User: A phenylalanine on a helix near the C-terminus marks this site on dephospho-CoA kinase from Mycoplasmatota. How does a 65-residue minibinder fare there as its side chains change?

The target: MIAITGLPSSGKSYLLNKLKAKGYACFSCDEFIKNIYENKDEINKLFTLLTLDQNIKDKKGVISSLILDDTKRRVIENFFYHKIYEHLSKNKYDFVEIPVLQNNDFDFRSFFNKIVFIDTNSKIRAQRTKQRYRSQKQIALIEKLARQKIKTMPDLTINGDNGVDVEEFLFLCKTNLLKNQ

The starting binder: MTPEELLRAMQALLQAQANFKGILQHPYPDLPEDVRARVFQLVSRGFSRELSRLYREYKRAERRQ

Predicted starting complex, target first:
């Protein structure tokens, strides 16, 4: 499997959607997490892990606010990453959009034979993030946390400033696999 | 450049990128992690820009054949 990584708003999802349209088997961590948020039983389990009152009406809003707390954020992240790890252990894809390859508790690197990083200028990424309607405090925290997670050196870096050309991406991935002579 | 020459240049540049990654994976005890990450990022941008430029030139040369 090939990992597609990059900072928030780098263009990973746009590229993955183009790869899907070409018939590749693709997995999105962000979509998987979104689907878990729509499952009441899973959100209730997460509330129990966080030692929170099950009678709270806006459970998703409470979880979202807890990303500002380092301890609670780690519990939330590990809840989702454990599920992603189990899913990738049982299912195979051509391409995986994954924002984090490792943290203190998980290492996803063994799933992948190639790691691609989409490098997009921070100014361009900031403009794309404003279009997603997130608060400035959340944007700053998400950016900080994402930068702390860039510990894995990619095998291939691709410029994303003007969007990633899917044909260029596929060409470079195939050419990168050619034997050393 | 011919398409064949451009393809070989891109292959050589991808090999150089792989070799550079290998150099920086070596532990250098006195190299701060933030400095190592900065150097890797700066050099990787150079590789990615040149690869993208060569790819565009390759597609243009391929169309002329």
């Amino acid at each position: 499997m090939i990992a597609i990584t990059g900072l928030p708003s780098s263009g990973k999802s746009y590229l993955l959607n183009k790869l899907k349209a070409k018939g590749y088997a693709c997995f999105s961590c962000d979509e998987f997490i979104k689907n878990i948020y729509e499952n009441k039983d899973e959100i209730n389990k997460l509330f129990t892990l966080l030692t929170l009152d099950q009678n709270i009406k806006d459970k998703k809003g409470v979880i979202s606010s807890l990303i500002l707390d380092d301890t609670k954020r780690r519990v939330i992240e590990n809840f989702f990453y454990h599920k992603i790890y189990e899913h990738l252990s049982k299912n195979k894809y051509d391409f995986v959009e994954i924002p984090v390859l490792q943290n203190n508790d998980f290492d996803f690197r063994s799933f992948f034979n190639k790691i691609v990083f989409i490098d997009t200028n921070s100014k361009i990424r900031a403009q794309r993030t404003k279009q997603r309607y997130r608060s400035q405090k959340q944007i700053a925290l998400i950016e900080k946390l994402a930068r702390q997670k860039i510990k894995t050196m990619p095998d291939l870096t691709i410029n994303g400033d003007n969007g990633v050309d899917v044909e260029e991406f596929l060409f470079l991935c195939k050419t990168n696999l050619l034997k050393n002579q | 450049m011919t398409p064949e020459e451009l393809l070989r240049a891109m292959q050589a540049l991808l090999q150089a990128q792989a070799n550079f990654k290998g150099i920086l994976q070596h532990p250098y005890p006195d190299l701060p992690e933030d400095v190592r990450a900065r150097v890797f990022q700066l050099v990787s941008r150079g590789f990615s820009r040149e690869l993208s430029r060569l790819y565009r030139e390759y597609k243009r040369a391929e169309r002329r054949q």

Reply: Every structure and binding outcome here is predicted, with none measured. That phenylalanine is the target's F171, and the binder's helices lie against it and the loop and strand spanning M153 to N159. Residues numbered above 100 are the target's; the rest are the binder's unless I say otherwise.

User: What happens with R45→F and L51→A? In helix 2, R45 forms a salt bridge with D119, and L51 grazes L172.

Reply: Predicted affinity falls sharply. F45 only brushes D119, and A51 remains marginal at L172. The lost charge pair is a plausible cause, though the substitutions aren't separated here.

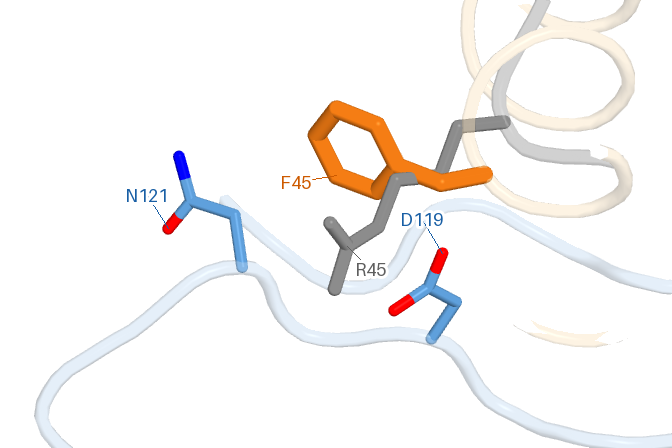
R45→F near D119 and N121, with the old side chain gray, the new one orange and target residues blue. The close-ups each come from a single predicted structure, whose polar contacts are dashed; the text follows the consensus of the predictions, so the two can differ.

User: And A37→L with S44→A? Both are in helix 2, where A37 has no lasting contact and S44 rests on T157.

Reply: Computed binding goes up, making this the working design. L37 reaches K151 and M153, A44 still meets T157, and R36 leaves M153. Leucine's added nonpolar surface may help, but either substitution could contribute.

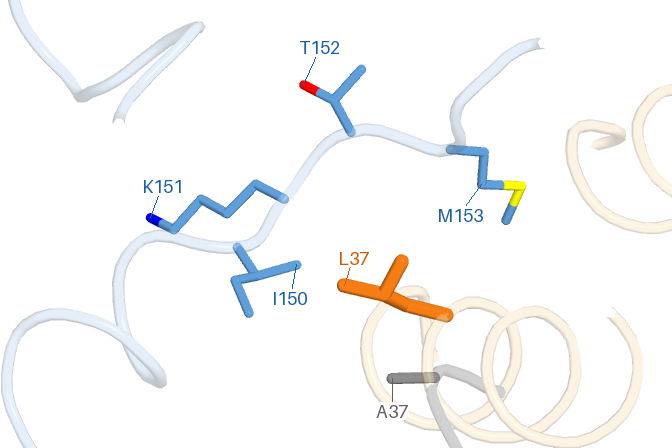
A37→L beside I150, K151, T152 and M153.

User: How about S48→V and Y55→L? S48 lies against T157 and I158, and Y55, further along helix 2, against E168 and F171.

Reply: Computed binding goes down a long way. V48 touches T157 and N159, and L55 keeps tyrosine's partners. K59 gains a salt bridge to E168, but S52 loses its hydrogen bond there. Losing a small polar side chain, an aromatic ring or both may be responsible.

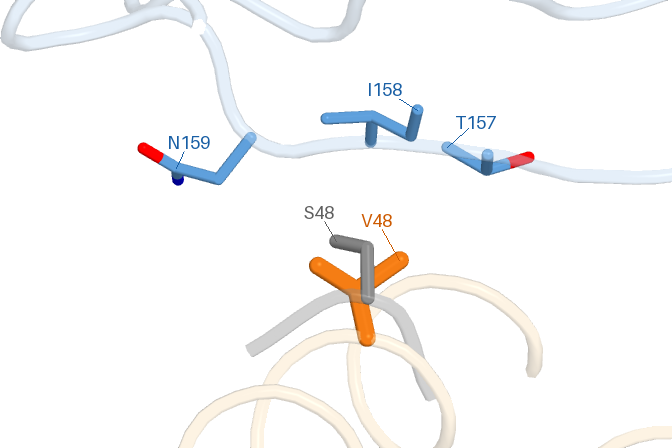
S48→V beside T157, I158 and N159.

User: What does R45→F do alone, in place of the arginine paired with D119?

Reply: Predicted affinity falls steeply. The ring lies against D119 but cannot balance its charge, which suggests that the salt bridge matters more than simple contact.

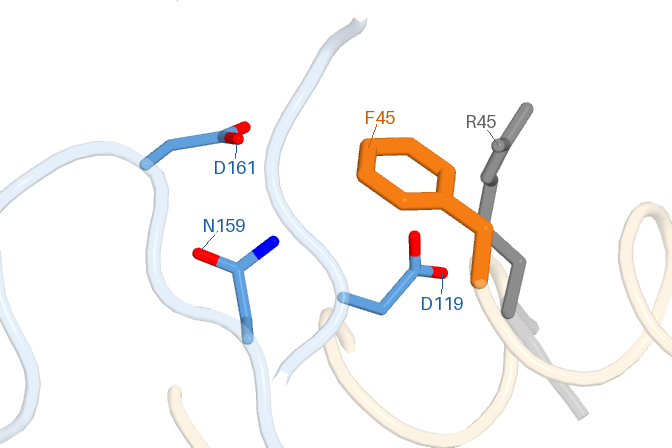
R45→F with D119, N159 and D161.

User: L51 now sits against L172. What about L51→F?

Reply: Computed binding holds about level, so leucine stays. F51 also meets L172, and either hydrophobic side chain seems to serve.

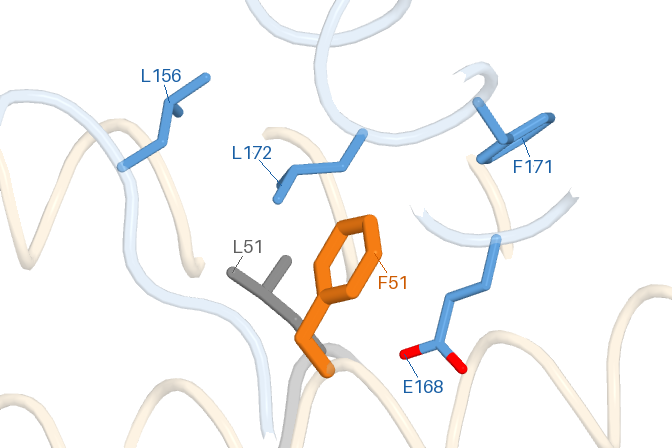
L51→F among L156, E168, F171 and L172.

User: And Y55→K, replacing the ring that lies on E168 and F171?

Reply: Predicted affinity falls a great deal, and the mutant has no reliable placement on the target. Lysine might have paired with E168, but it probably cannot replace tyrosine's broad face against F171.

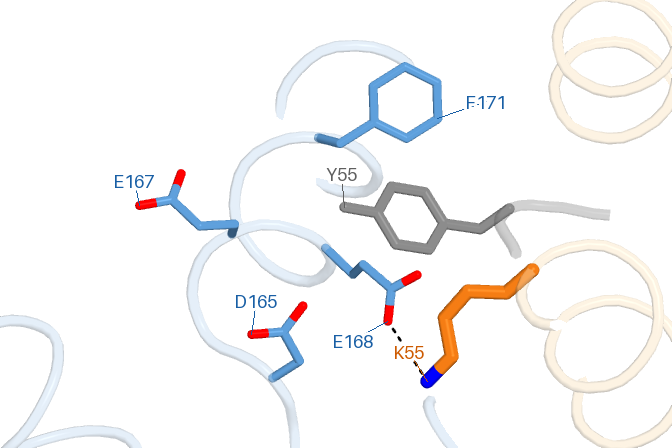
Y55→K near D165, E167, E168 and F171.

User: What of K21→N with L37→Y? In helix 1, K21 touches M153 and P154, hydrogen-bonds to the M153 backbone and pairs with D155. L37 contacts K151 and M153.

Reply: Predicted affinity is essentially unchanged, and the working design stands. N21 hydrogen-bonds to the P154 backbone, while Y37 turns to R147, I150 and the target's own L7. Q17 gains contacts with L156 and T157, so new interactions may offset those lost.

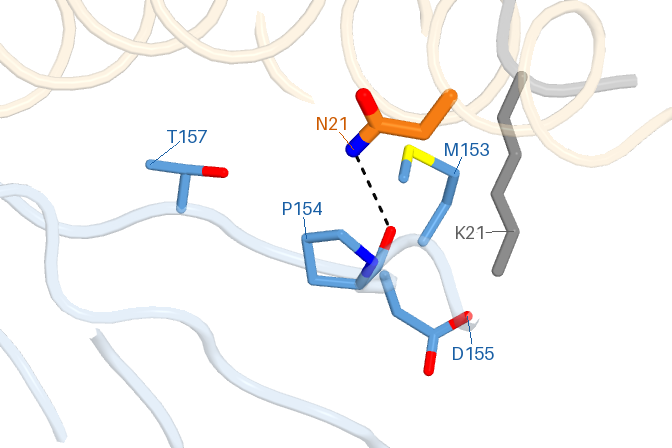
K21→N beside M153, P154, D155 and T157.

User: M10, in helix 1, leans on F171. How does M10→I fare?

Reply: Computed binding goes up, and the substitution is kept. I10 still meets F171, the binder's L7 joins it there, and R36 returns to M153. The branched, less flexible isoleucine may make a firmer seat for the ring.

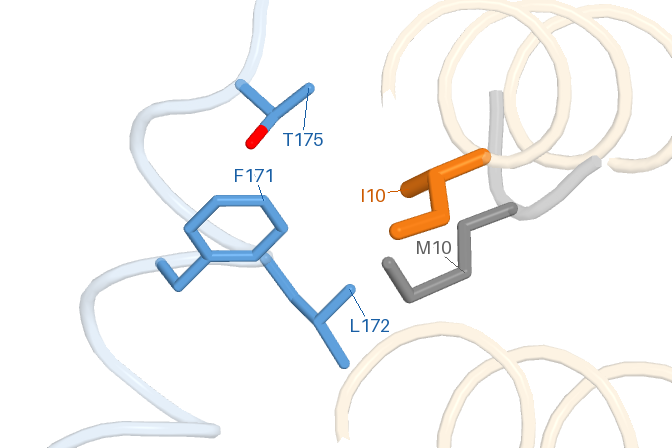
M10→I beside F171, L172 and T175.

User: And R36→E with L37→F? Both old residues touch M153, and L37 also reaches K151.

Reply: Predicted affinity falls. E36 has no stable partner, and F37 moves to R147, I150 and the target's L7. Reduced cover over M153 may contribute, although tyrosine made the same move in a mutant that held level.

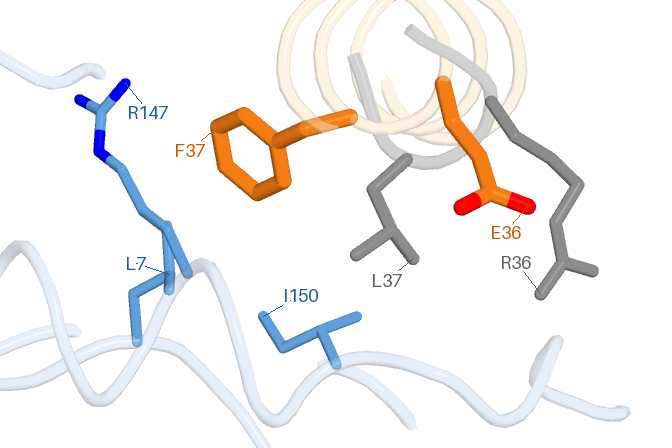
L37→F and R36→E near the target's L7, R147 and I150, with the old binder overlaid on the new pose.

User: Neither Q41 nor L42, in helix 2, has a steady target contact. What do Q41→E and L42→R do?

Reply: Predicted affinity rises, and both enter the working design. E41 forms a salt bridge with R147, despite lying near the like-charged D119, while R42 stays off the target. Q11 also gains a backbone-to-backbone hydrogen bond with L178. The new charge pair is a likely contributor, but it isn't tested alone.

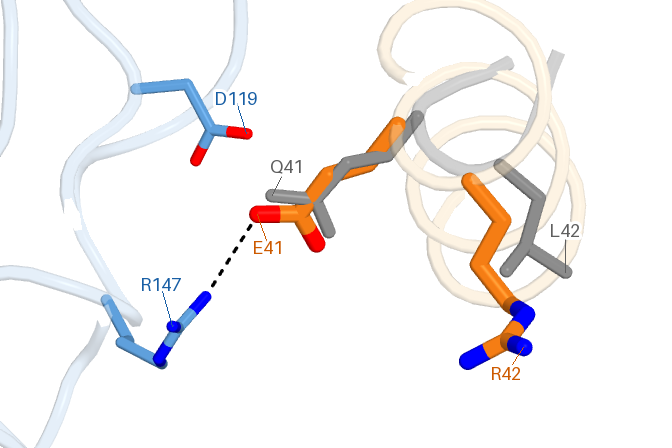
Q41→E and L42→R with D119 and R147.

User: How about I10→M with Y55→F? Both old residues contact F171, and Y55 also touches E168.

Reply: Computed binding goes down. Both replacements keep those partners and F55 adds E167, but Q11 loses its hydrogen bond to the N176 backbone. Undoing the helpful isoleucine could account for this, leaving the role of tyrosine's hydroxyl unclear.

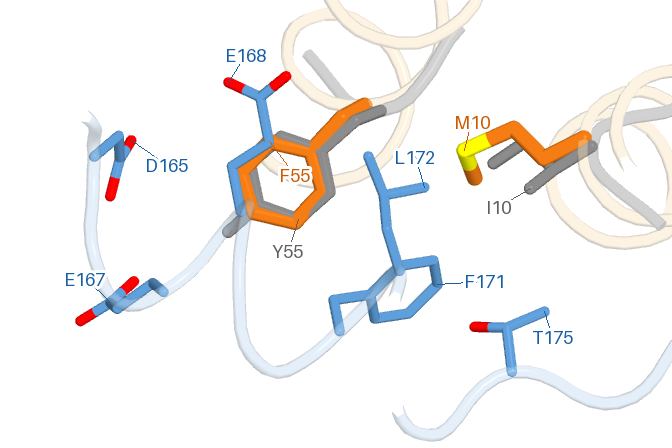
Y55→F and I10→M around E167, E168, F171 and T175.

User: And L14→F with L37→A? L14, in helix 1, lies against T175 and L177, and L37 against K151 and M153.

Reply: There is a large fall in predicted affinity. The binder shifts: F14 wedges among L156, L172, T175, N176 and K179, and A37 touches only R147. I10 leaves F171, and Q11 loses its bonds to N176 and L178. The bulkier ring may displace helix 1 just as alanine weakens helix 2's hold.

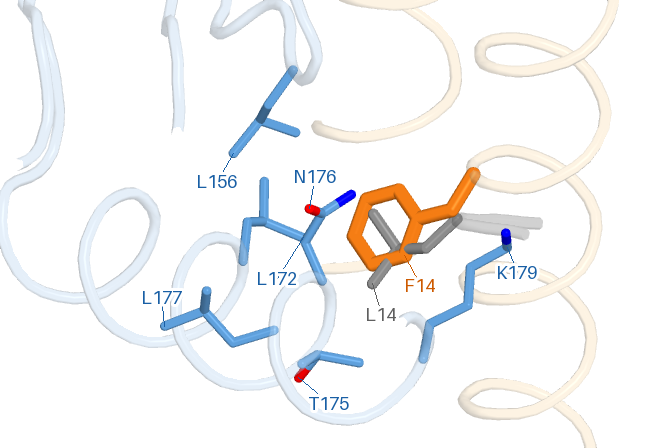
L14→F among L156, L172, T175, N176, L177 and K179.

User: What about Q11→R and Q15→A in helix 1? Q11 hydrogen-bonds to the backbones of N176 and L178, and Q15 rests on L177.

Reply: Computed binding goes down. R11 just skims T175, A15 makes no lasting contact, and S48 loses its hydrogen bonds to the T157 and N159 backbones. The glutamines together appear to secure the target's C-terminal loop.

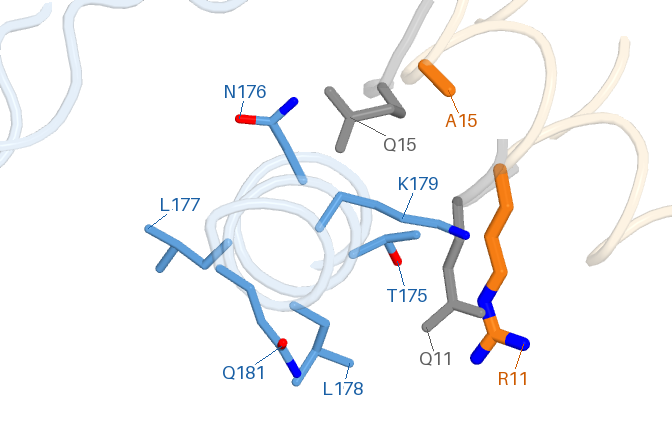
Q11→R and Q15→A along the loop from T175 to Q181.

User: And Q17→L with E33→Q? Q17 hydrogen-bonds from helix 1 to the D155 backbone, while E33 grazes K151 from helix 2.

Reply: Predicted affinity stays much the same, and neither is adopted. L17 brushes D155 and L156, and Q33 remains peripheral. Q17's hydrogen bond looks dispensable.

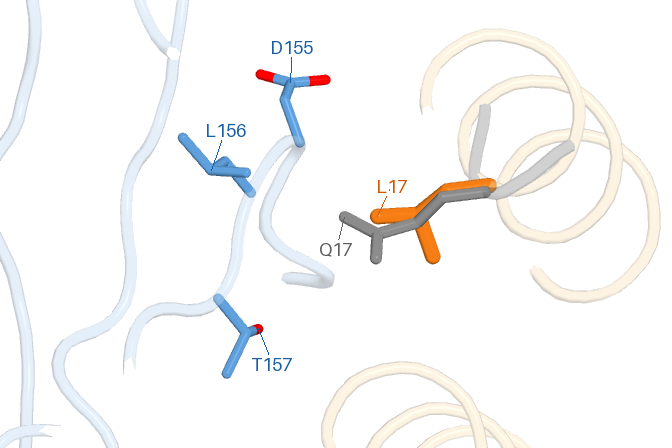
Q17→L beside D155, L156 and T157.

User: What comes of K21→A with S52→Q? K21 engages M153 and D155, and S52, in helix 2, hydrogen-bonds to E168.

Reply: Predicted affinity falls. A21 still touches M153 but has no polar bonds, and Q52 hardly meets E168. The earlier asparagine mutant held level without the D155 salt bridge, so the lost hydrogen bonds at either position may matter more.

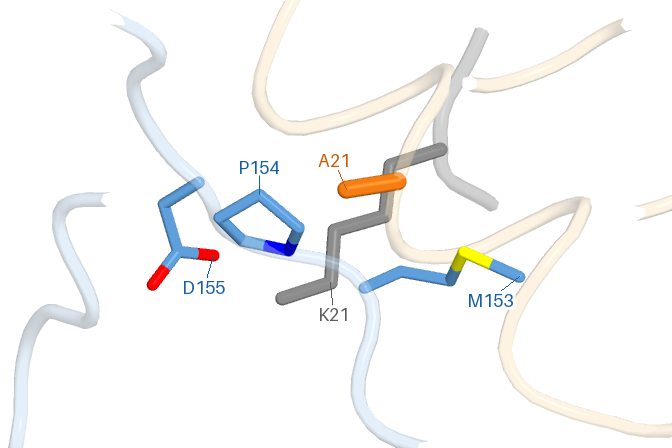
K21→A beside M153, P154 and D155.

User: And Q11→E with Y58→F? Q11 holds N176 and L178, and Y58, late in helix 2, lies on F171.

Reply: Computed binding goes down markedly. The binder shifts, leaving E11 in faint contact with T175 and K179 and parting Q15 from L177. F58 still meets F171, so suspicion falls on losing glutamine, whose amide can donate a hydrogen bond that glutamate cannot. Y58→F may contribute too.

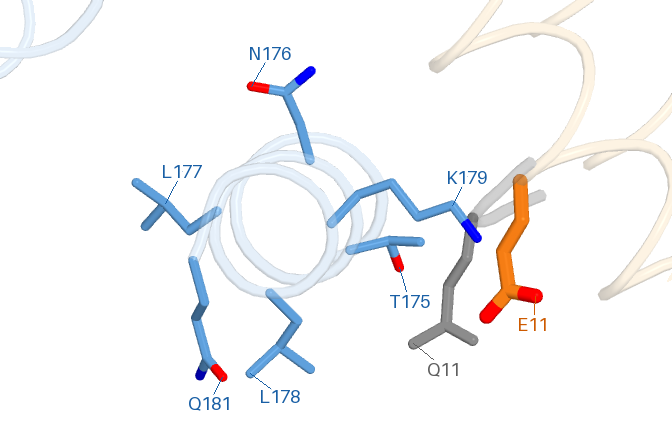
Q11→E along the loop from T175 to Q181.

User: What about L37→V, shortening the side chain on K151 and M153?

Reply: Predicted affinity falls. V37 touches R147 instead, and K21 and S48 lose their hydrogen bonds to the target's backbone. Valine probably has too little reach, and its branching also suits a helix less well.

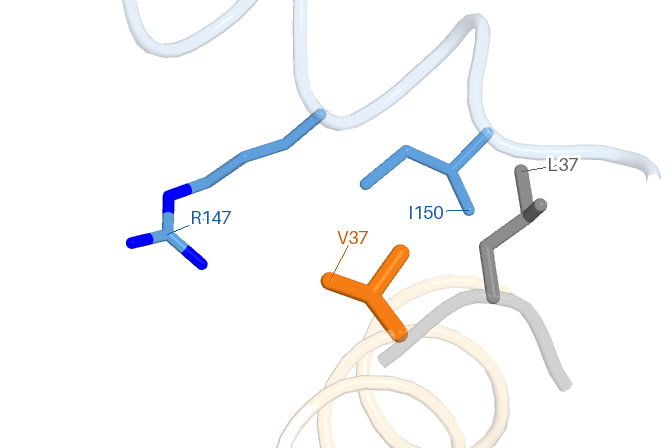
L37→V near R147 and I150, with the old binder overlaid on the new pose.

User: And Q15→E with Y55→F? Q15 contacts L177, and Y55 contacts E168 and F171.

Reply: Computed binding goes down substantially. E15 only grazes K179, and Q11 and K21 lose their bonds to the target's backbone, while F55 keeps its partners and adds E167. A charge may be unwelcome beside nonpolar L177, but the missing hydroxyl could share the blame.

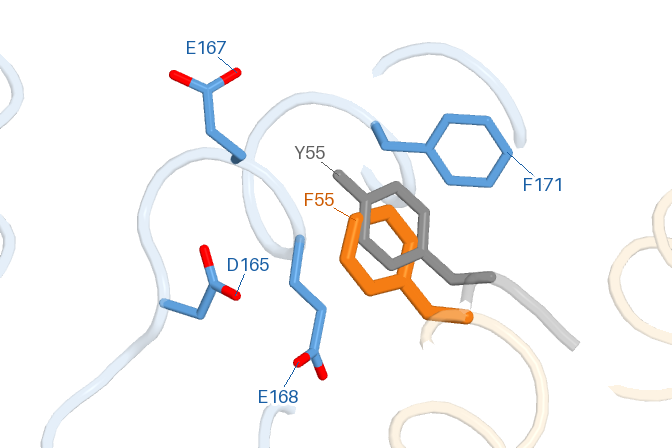
Y55→F near D165, E167, E168 and F171.

User: Which design comes out best, and what does this target want?

Reply: The best carries M10→I, A37→L, Q41→E, L42→R and S44→A. Its predicted affinity is far above the start's, and its interface is modelled with confidence.

Its sequence: MTPEELLRAIQALLQAQANFKGILQHPYPDLPEDVRLRVFERVARGFSRELSRLYREYKRAERRQ

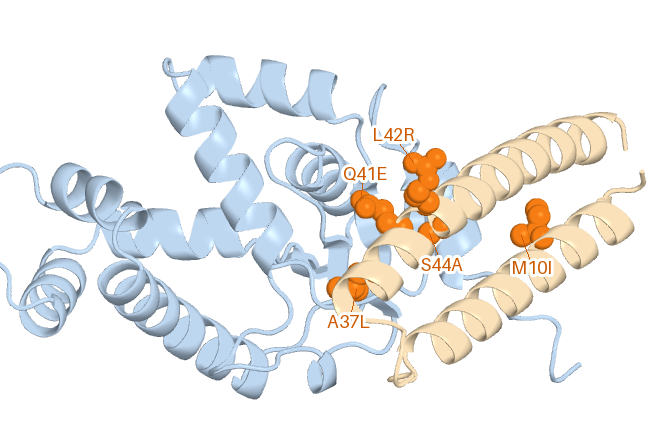
The final complex, with the target pale blue, the binder pale orange and side chains that differ from the start as orange spheres.

The predictions favor surrounding F171 with isoleucine at 10 and aromatic rings at 55 and 58, with a hydrophobic residue at 51 against L172. Around M153, they favor F40, leucine's reach at 37 and a hydrogen-bond donor at 21. Charges are best matched, with R45 facing D119 and, less certainly, E41 facing R147. Q11, L14 and Q15 hold the C-terminal loop, while small serines at 48 and 52 bond to the strand backbone and E168.

The clearest things to avoid are phenylalanine at 45, lysine at 55 and valine at 37. Paired substitutions also argue, more tentatively, against charges at 11 or 15, extra bulk at 14 and any other replacement tried for Y55.